Side-chain swaps in a minibinder against a bacterial HEPN protein

The target, the bacterial pEK499-p136 HEPN domain-containing protein: MYYEDLVKDFAKRTQRNLAVIRERRAAGDEVYDVTQLINSMLGLLVLPKEHYYDRIPQTPLDELRDAGWPAPVVTGEMPEPKDLRKLMALLRNSIAHCNMTFTERGGRITGVEVWNTKNGKKDGERNWTALLSLQDLESITDRFTEVILSLPSKD

The starting design, a 64-residue minibinder: GISEFEKAVLKRALEASKELPEAKGYFQGSLDYLKSFAPDKNSITYQMIKENLEFALEIYEKNK

A model of the two together, with the target as the first chain:
């Protein structure tokens, strides 16, 4: 199976698995919905290699907002990303460098905090930090899988 | 409950990422903890997550 087929297959499995988990949760079943969501998001962002990101549309952030994409709470001196490609690349770089921690409230995971550092140094000054709730992550996961699945085959 | 188990899985995955390549550490740590400590290994949600993590590791190894 070619690399791009594996990425699309992971995205298809992500859609299917999240749909089953939502159905089971709605029926009152105990599910590992946070585990599935985090692993799905990590896979969708990190398993595609950097050159795959050149295929992500450069949809401006204001168009993403109008289409209902969540707006992460962002701080730091790095300029705000102009488009979807840059935003997803920043998220990928944060996670690929293990610059992530879980946010908690009342003993429950509520989201993630991710960051980039100046010159990519592990303990360096954070110049871009994003706070994402579980709801933000779920929306980004759903929407990014649709982007991946909409990309034409390489050949 | 299940919330505490999920938190343990994800925190152990984050710890594993400190010692392994980024994505590999997350996926392997999650998988190892899930397999060792999940209370119901016959549940569809356990099987789905296990298969998902195994597939992620397969993709990582084929393309590292």
């Amino acid at each position: 199976m070619y690399y791009e087929d594996l990425v699309k297959d992971f995205a298809k499995r992500t859609q299917r698995n999240l749909a089953v988990i939502r159905e089971r949760r709605a029926a009152g079943d105990e599910v590992y919905d946070v585990t599935q969501l985090i692993n799905s998001m990590l896979g969708l962002l990190v398993l595609p290699k950097e050159h795959y990101y050149d295929r992500i549309p450069q949809t401006p952030l204001d168009e993403l907002r109008d289409a209902g994409w969540p707006a992460p709470v962002v701080t730091g001196e790095m300029p705000e990303p102009k488009d979807l490609r840059k935003l997803m690349a920043l998220l990928r770089n944060s996670i690929a460098h293990c610059n992530m921690t879980f946010t908690e409230r009342g003993g429950r995971i509520t989201g993630v905090e991710v960051w980039n550092t100046k010159n990519g140094k592990k303990d360096g000054e954070r110049n871009w930090t994003a706070l994402l709730s579980l709801q933000d992550l779920e929306s980004i996961t759903d929407r990014f899988t649709e982007v991946i699945l909409s990309l034409p085959s390489k050949d | 409950g299940i919330s505490e188990f999920e938190k343990a899985v994800l925190k152990r995955a984050l710890e594993a990422s400190k010692e392994l390549p980024e994505a590999k550490g997350y996926f392997q740590g999650s998988l190892d903890y899930l397999k060792s400590f999940a209370p119901d290994k016959n549940s569809i949600t356990y099987q789905m997550i296990k298969e998902n993590l195994e597939f992620a590791l397969e993709i990582y190894e084929k393309n590292k």

The site was largely helical. It included a hydrophobic stretch (target Ile38, Leu42, Val46 and Leu47), a loop bearing Tyr32, a helix running past Phe10, Asn17 and Ile21, and strands carrying Phe102 and Glu104. The binder met it with three helices. All structures and binding effects here were computed, not measured. Each step made swaps in the baseline, meaning the best binder up to that point.

Step 1. K7H/L53N replaced Lys7, which formed a salt bridge with target Glu104, and Leu53, which lay against target Asn39. The predicted interaction suffered. His7 hydrogen-bonded to Glu104, but Asn53 hardly reached Asn39. Losing either the charge pair or leucine's bulk could have been responsible.

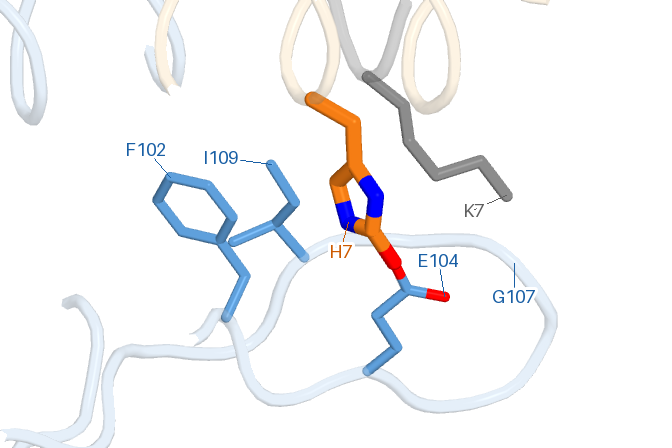
K7H beside target Phe102, Glu104 and Ile109, with the old side chain gray, the new one orange and the target's residues blue. Each close-up shows one of several predicted models, with close polar atoms joined by dashes; the description keeps to bonds found in a majority of the models.

Step 2. T45S/M48L changed two helix 3 residues: Thr45 touched target Val31, and Met48 rested on target Asn17, Val20 and Ile21. The computed verdict was improvement, and this variant became the baseline. Ser45 added contact with target Tyr32, including a hydrogen bond to its backbone, while Leu48 kept methionine's partners. The new bond or leucine's less flexible side chain may have helped, but neither swap was tested alone.

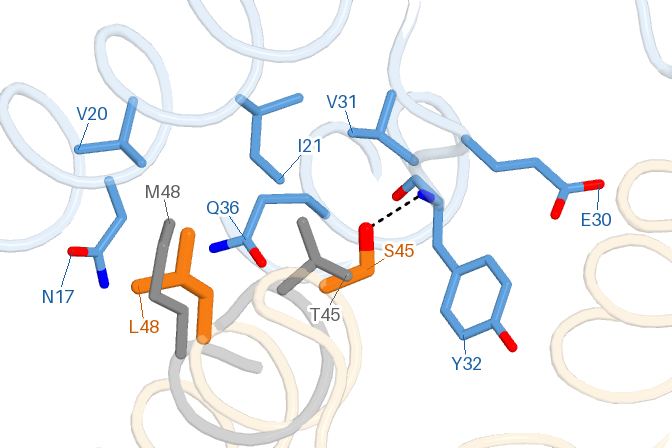
T45S and M48L with target Asn17, Val20, Ile21, Val31 and Tyr32.

Step 3. L20H/L34Y altered Leu20 and Leu34, which only grazed target Cys98 and Tyr32, respectively. The variant was predicted to bind worse. Neither new ring found a lasting partner, the binder shifted, and its Phe5 and Glu6 lost contact with Tyr32. The leucines may have helped hold the binder's own shape.

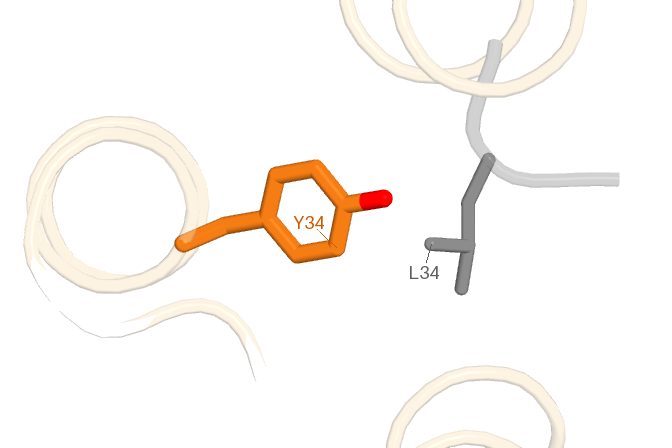
L34Y, with the old binder laid onto the new pose and no target residue near enough to draw.

Step 4. I44M/A56R replaced Ile44, which leaned on target Arg24, and Ala56, which lay just within reach of target Phe10 and Leu47. The modelled interaction lost a great deal of strength. No reliable placement of the binder emerged, so new contacts could not be read. A long, charged arginine plausibly did not fit that hydrophobic spot, though Met44 may have contributed.

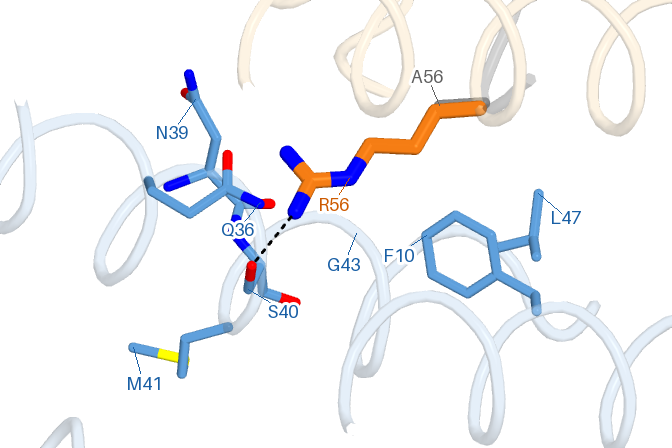
A56R with target Phe10, Asn39, Gly43 and Leu47.

Step 5. S45F/Y60I exchanged Ser45, with its bond to the target Tyr32 backbone, and Tyr60, which brushed target Leu47. Binding suffered in the prediction. Ile60 settled against Leu47, while Phe45 left Tyr32 and reached target Ile21, Arg24 and Asp29. Binder Ile44 lost its contact with Arg24, so the ring may have crowded out a neighbour.

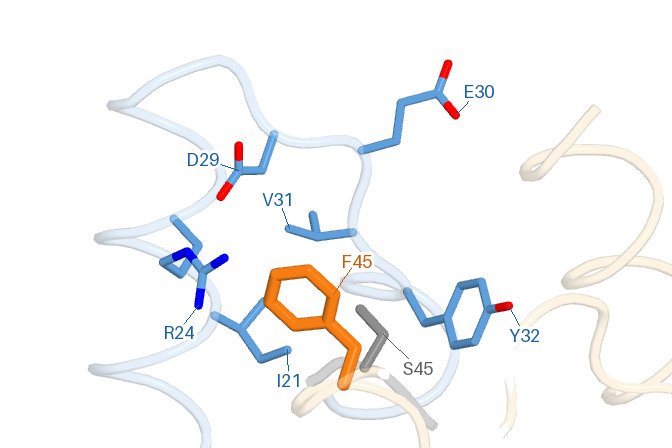
S45F among target Ile21, Arg24, Asp29, Val31 and Tyr32.

Step 6. F5L/E22L replaced Phe5, which lay against target Tyr32, and Glu22, which made a salt bridge with target Arg92 and a backbone hydrogen bond with target Ala96. The predicted result was impairment. Leu5 still met Tyr32, and Leu22 touched target Ile95, Ala96 and Cys98. These contacts apparently did not make up for the lost polar bonds, the lost aromatic ring, or both.

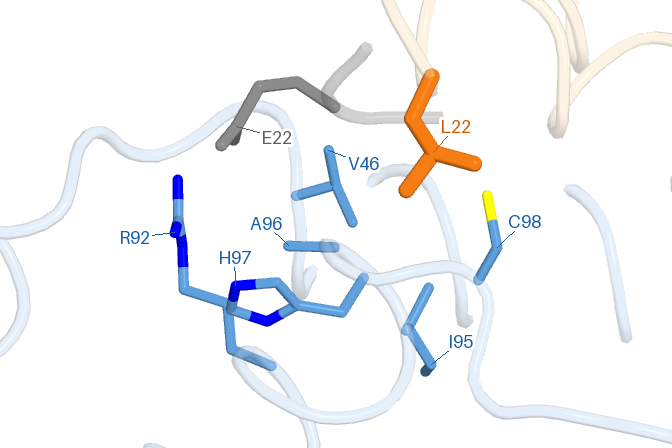
E22L near target Arg92, Ile95, Ala96 and Cys98.

Step 7. L14A shortened Leu14, which covered target Met100 and Phe102. The variant was expected to bind less well. Ala14 scarcely reached Phe102, and the other contacts were unchanged, suggesting that this hydrophobic patch needed a side chain long enough to bury it.

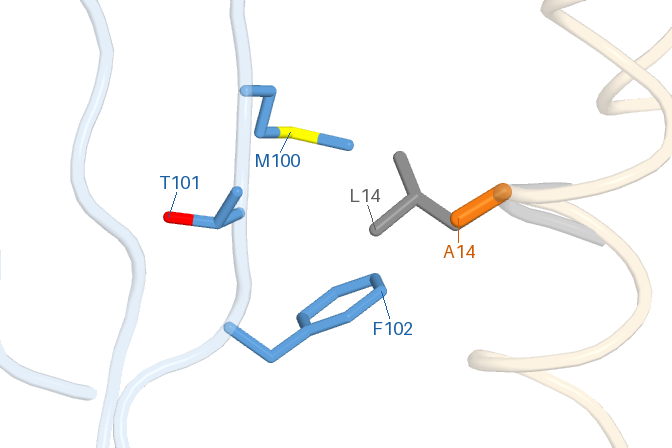
L14A opposite target Met100, Thr101 and Phe102.

Step 8. S45K again changed the serine that touched target Val31 and bonded to the Tyr32 backbone. The computed interaction kept roughly the strength of the baseline, which stayed in place. Lys45 touched both residues without the hydrogen bond. That bond therefore seemed dispensable, and a flexible chain may have fitted more easily than the ring of step 5.

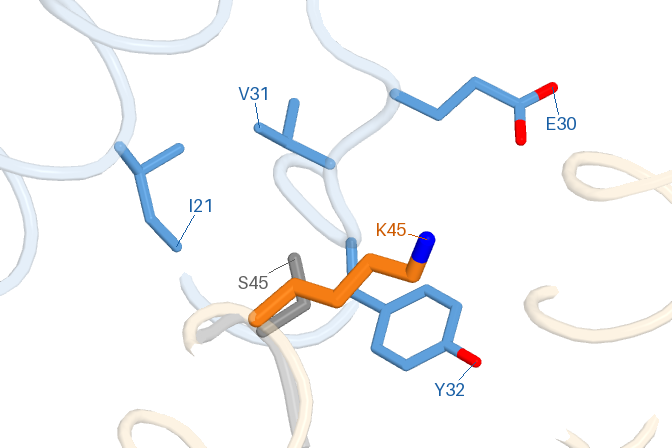
S45K with target Ile21, Val31 and Tyr32.

Step 9. K11R/F27I replaced Lys11, salt-bridged to target Glu104, and Phe27, which lay over target Leu42 and Gly43. The predicted interaction suffered badly. Arg11 preserved the bridge, whereas Ile27 made no persistent contact, making it the likelier cause. Glycine leaves room on a helix surface that a flat ring can fill and a shorter, branched side chain may miss.

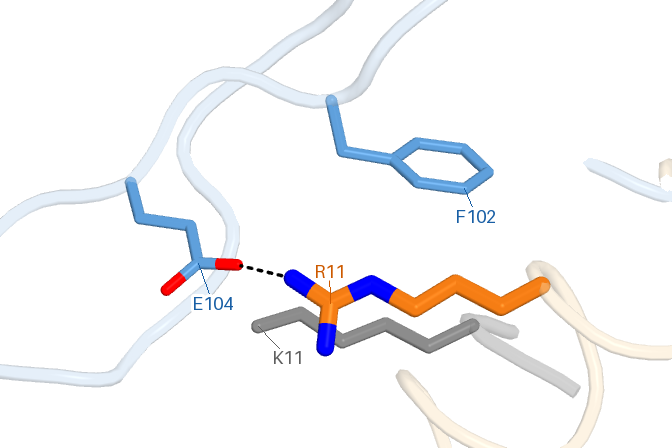
K11R beside target Phe102 and Glu104.

Step 10. F27A on its own removed the same ring from target Leu42 and Gly43. The modelled verdict was impairment. Ala27 had no stable contact, and binder Tyr26 lost a hydrogen bond to target Asn39. This supported a role for the ring, although the contacts did not explain why step 9 had cost more.

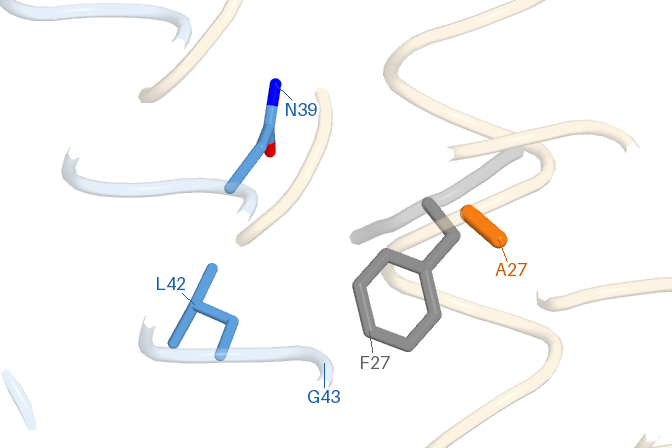
F27A facing target Asn39, Leu42 and Gly43.

Step 11. F37N/K64R changed Phe37, which had no regular target partner, and the terminal Lys64, which skimmed target Lys49. The variant was predicted to bind better and became the baseline. Neither new residue held a target contact. Elsewhere, binder Asn52 gained a hydrogen bond to target Asn17 and Phe27 reached target Val46, but other contacts vanished. Any benefit was presumably indirect.

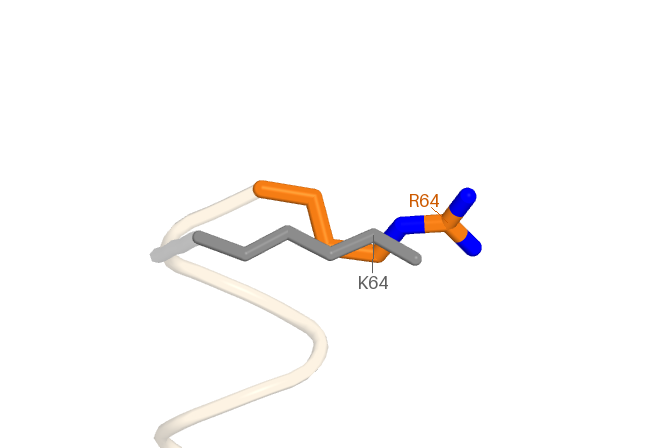
K64R, with no target residue close enough to be drawn.

Step 12. K11R/L48E swapped Lys11, the partner of target Glu104, and Leu48, which sat on target Asn17, Val20 and Ile21. The computed interaction lost strength against the baseline. Arg11 again kept the bridge, and Glu48 hydrogen-bonded to Asn17 while still touching Val20 and Ile21. Holding a charge against these hydrophobic residues probably cost more than the bond returned, though Arg11 was never tested alone.

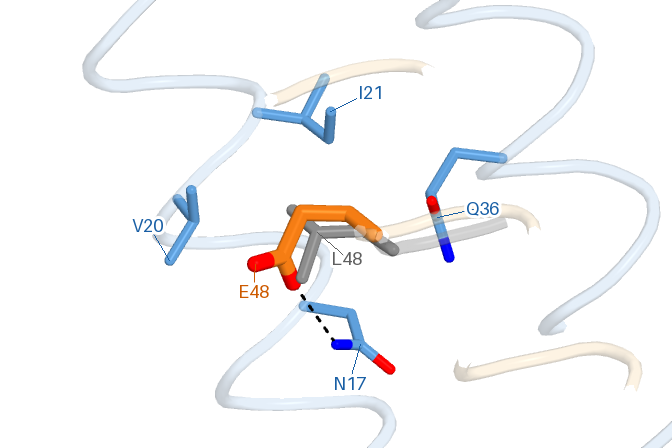
L48E with target Asn17, Val20, Ile21 and Gln36.

Step 13. E6K reversed the charge of Glu6, which hydrogen-bonded to the backbone of target Asp33, Val34 and Thr35, and to the Thr35 side chain. Predicted binding suffered severely. Lys6 kept only contact with target Tyr32 and a bond from its own backbone to Thr35. Glutamate had probably capped the exposed NH groups at the start of a target helix. Lysine cannot accept those hydrogen bonds, which seemed to matter more than easing repulsion from Asp33.

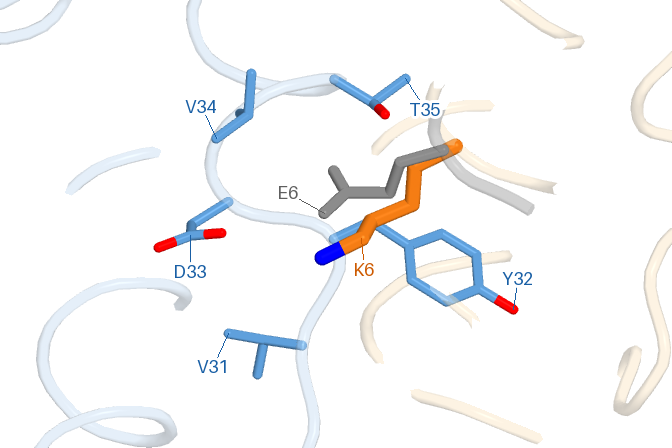
E6K beside target Tyr32, Asp33, Val34 and Thr35.

Step 14. E6A/F27A cut back both Glu6, with its bonds around target Thr35, and Phe27, which spanned target Leu42, Gly43 and Val46. The computed verdict was heavy impairment. The model could no longer place the binder with confidence, consistent with the removal of two anchors that had each mattered separately.

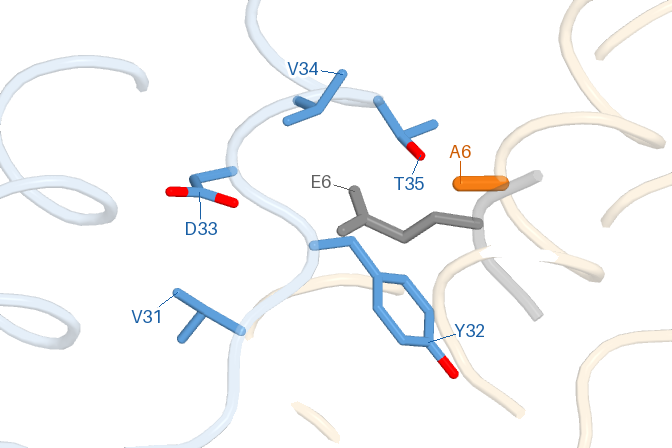
E6A with target Tyr32, Asp33, Val34 and Thr35.

Step 15. Y46E/N63L replaced Tyr46, marginally in contact with target Tyr32, and Asn63, which touched target Tyr3 and made a backbone hydrogen bond with target Lys49. The variant was expected to bind far worse. Glu46 remained marginal, and Leu63 kept Tyr3 but lost the bond. These modest changes did not readily explain so large a drop.

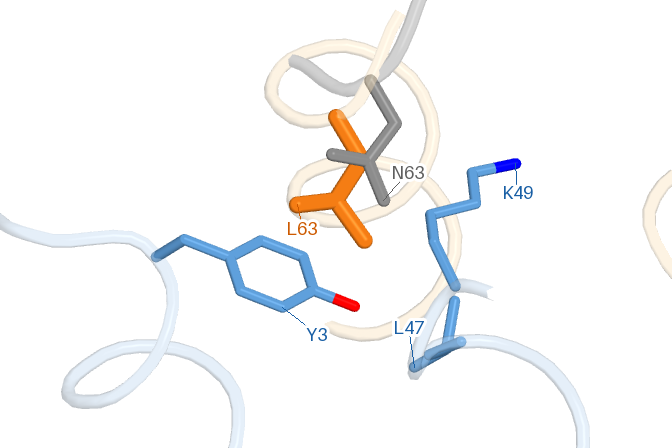
N63L near target Tyr3, Leu47 and Lys49.

Step 16. V9I lengthened Val9, which only just reached target Thr35. The predicted interaction gained strength over the baseline, and the swap was kept. Ile9 fitted against Thr35, its extra carbon probably closing a small gap without adding charge or much bulk.

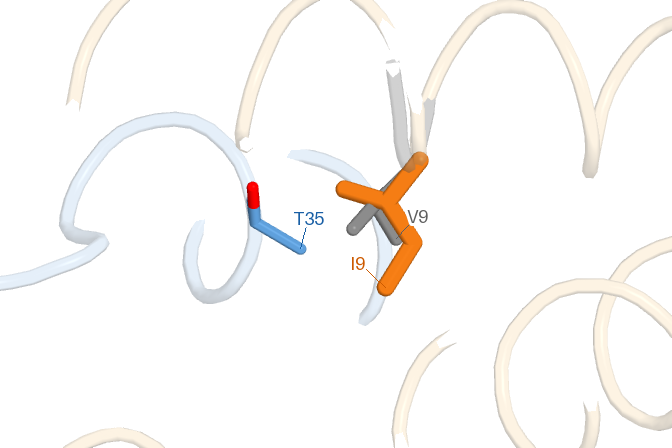
V9I next to target Thr35.

The best design overall carried V9I/F37N/T45S/M48L/K64R, and its confidently modelled complex was predicted to bind far better than the start.

Its sequence: GISEFEKAILKRALEASKELPEAKGYFQGSLDYLKSNAPDKNSISYQLIKENLEFALEIYEKNR

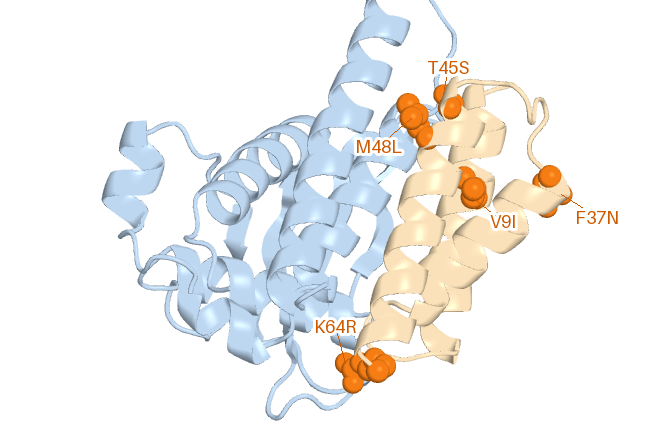
The whole final complex, with the target pale blue, the binder pale orange and side chains that differ from the start as orange spheres.

For this target, the predictions favored glutamate at binder position 6 to accept hydrogen bonds around target Val34 and Thr35, phenylalanine at 27 over target Leu42 and Gly43, leucine at 14 against target Met100 and Phe102, and isoleucine at 9 against Thr35. Paired swaps gave weaker support for leucine at 48 beside target Val20 and Ile21, a small residue at 56, and the charges at 7 and 22 opposite target Glu104 and Arg92. Position 45 accepted serine or lysine. Helix 3 residues Ile49, Phe55 and Ile59 also made broad contact but were never varied.

The predictions argued against reversing the charge at 6 or shrinking the side chains at 14 and 27. Less certainly, they disfavored charges against hydrophobic patches, a bulky ring at 45, and trading salt bridges for neutral contacts.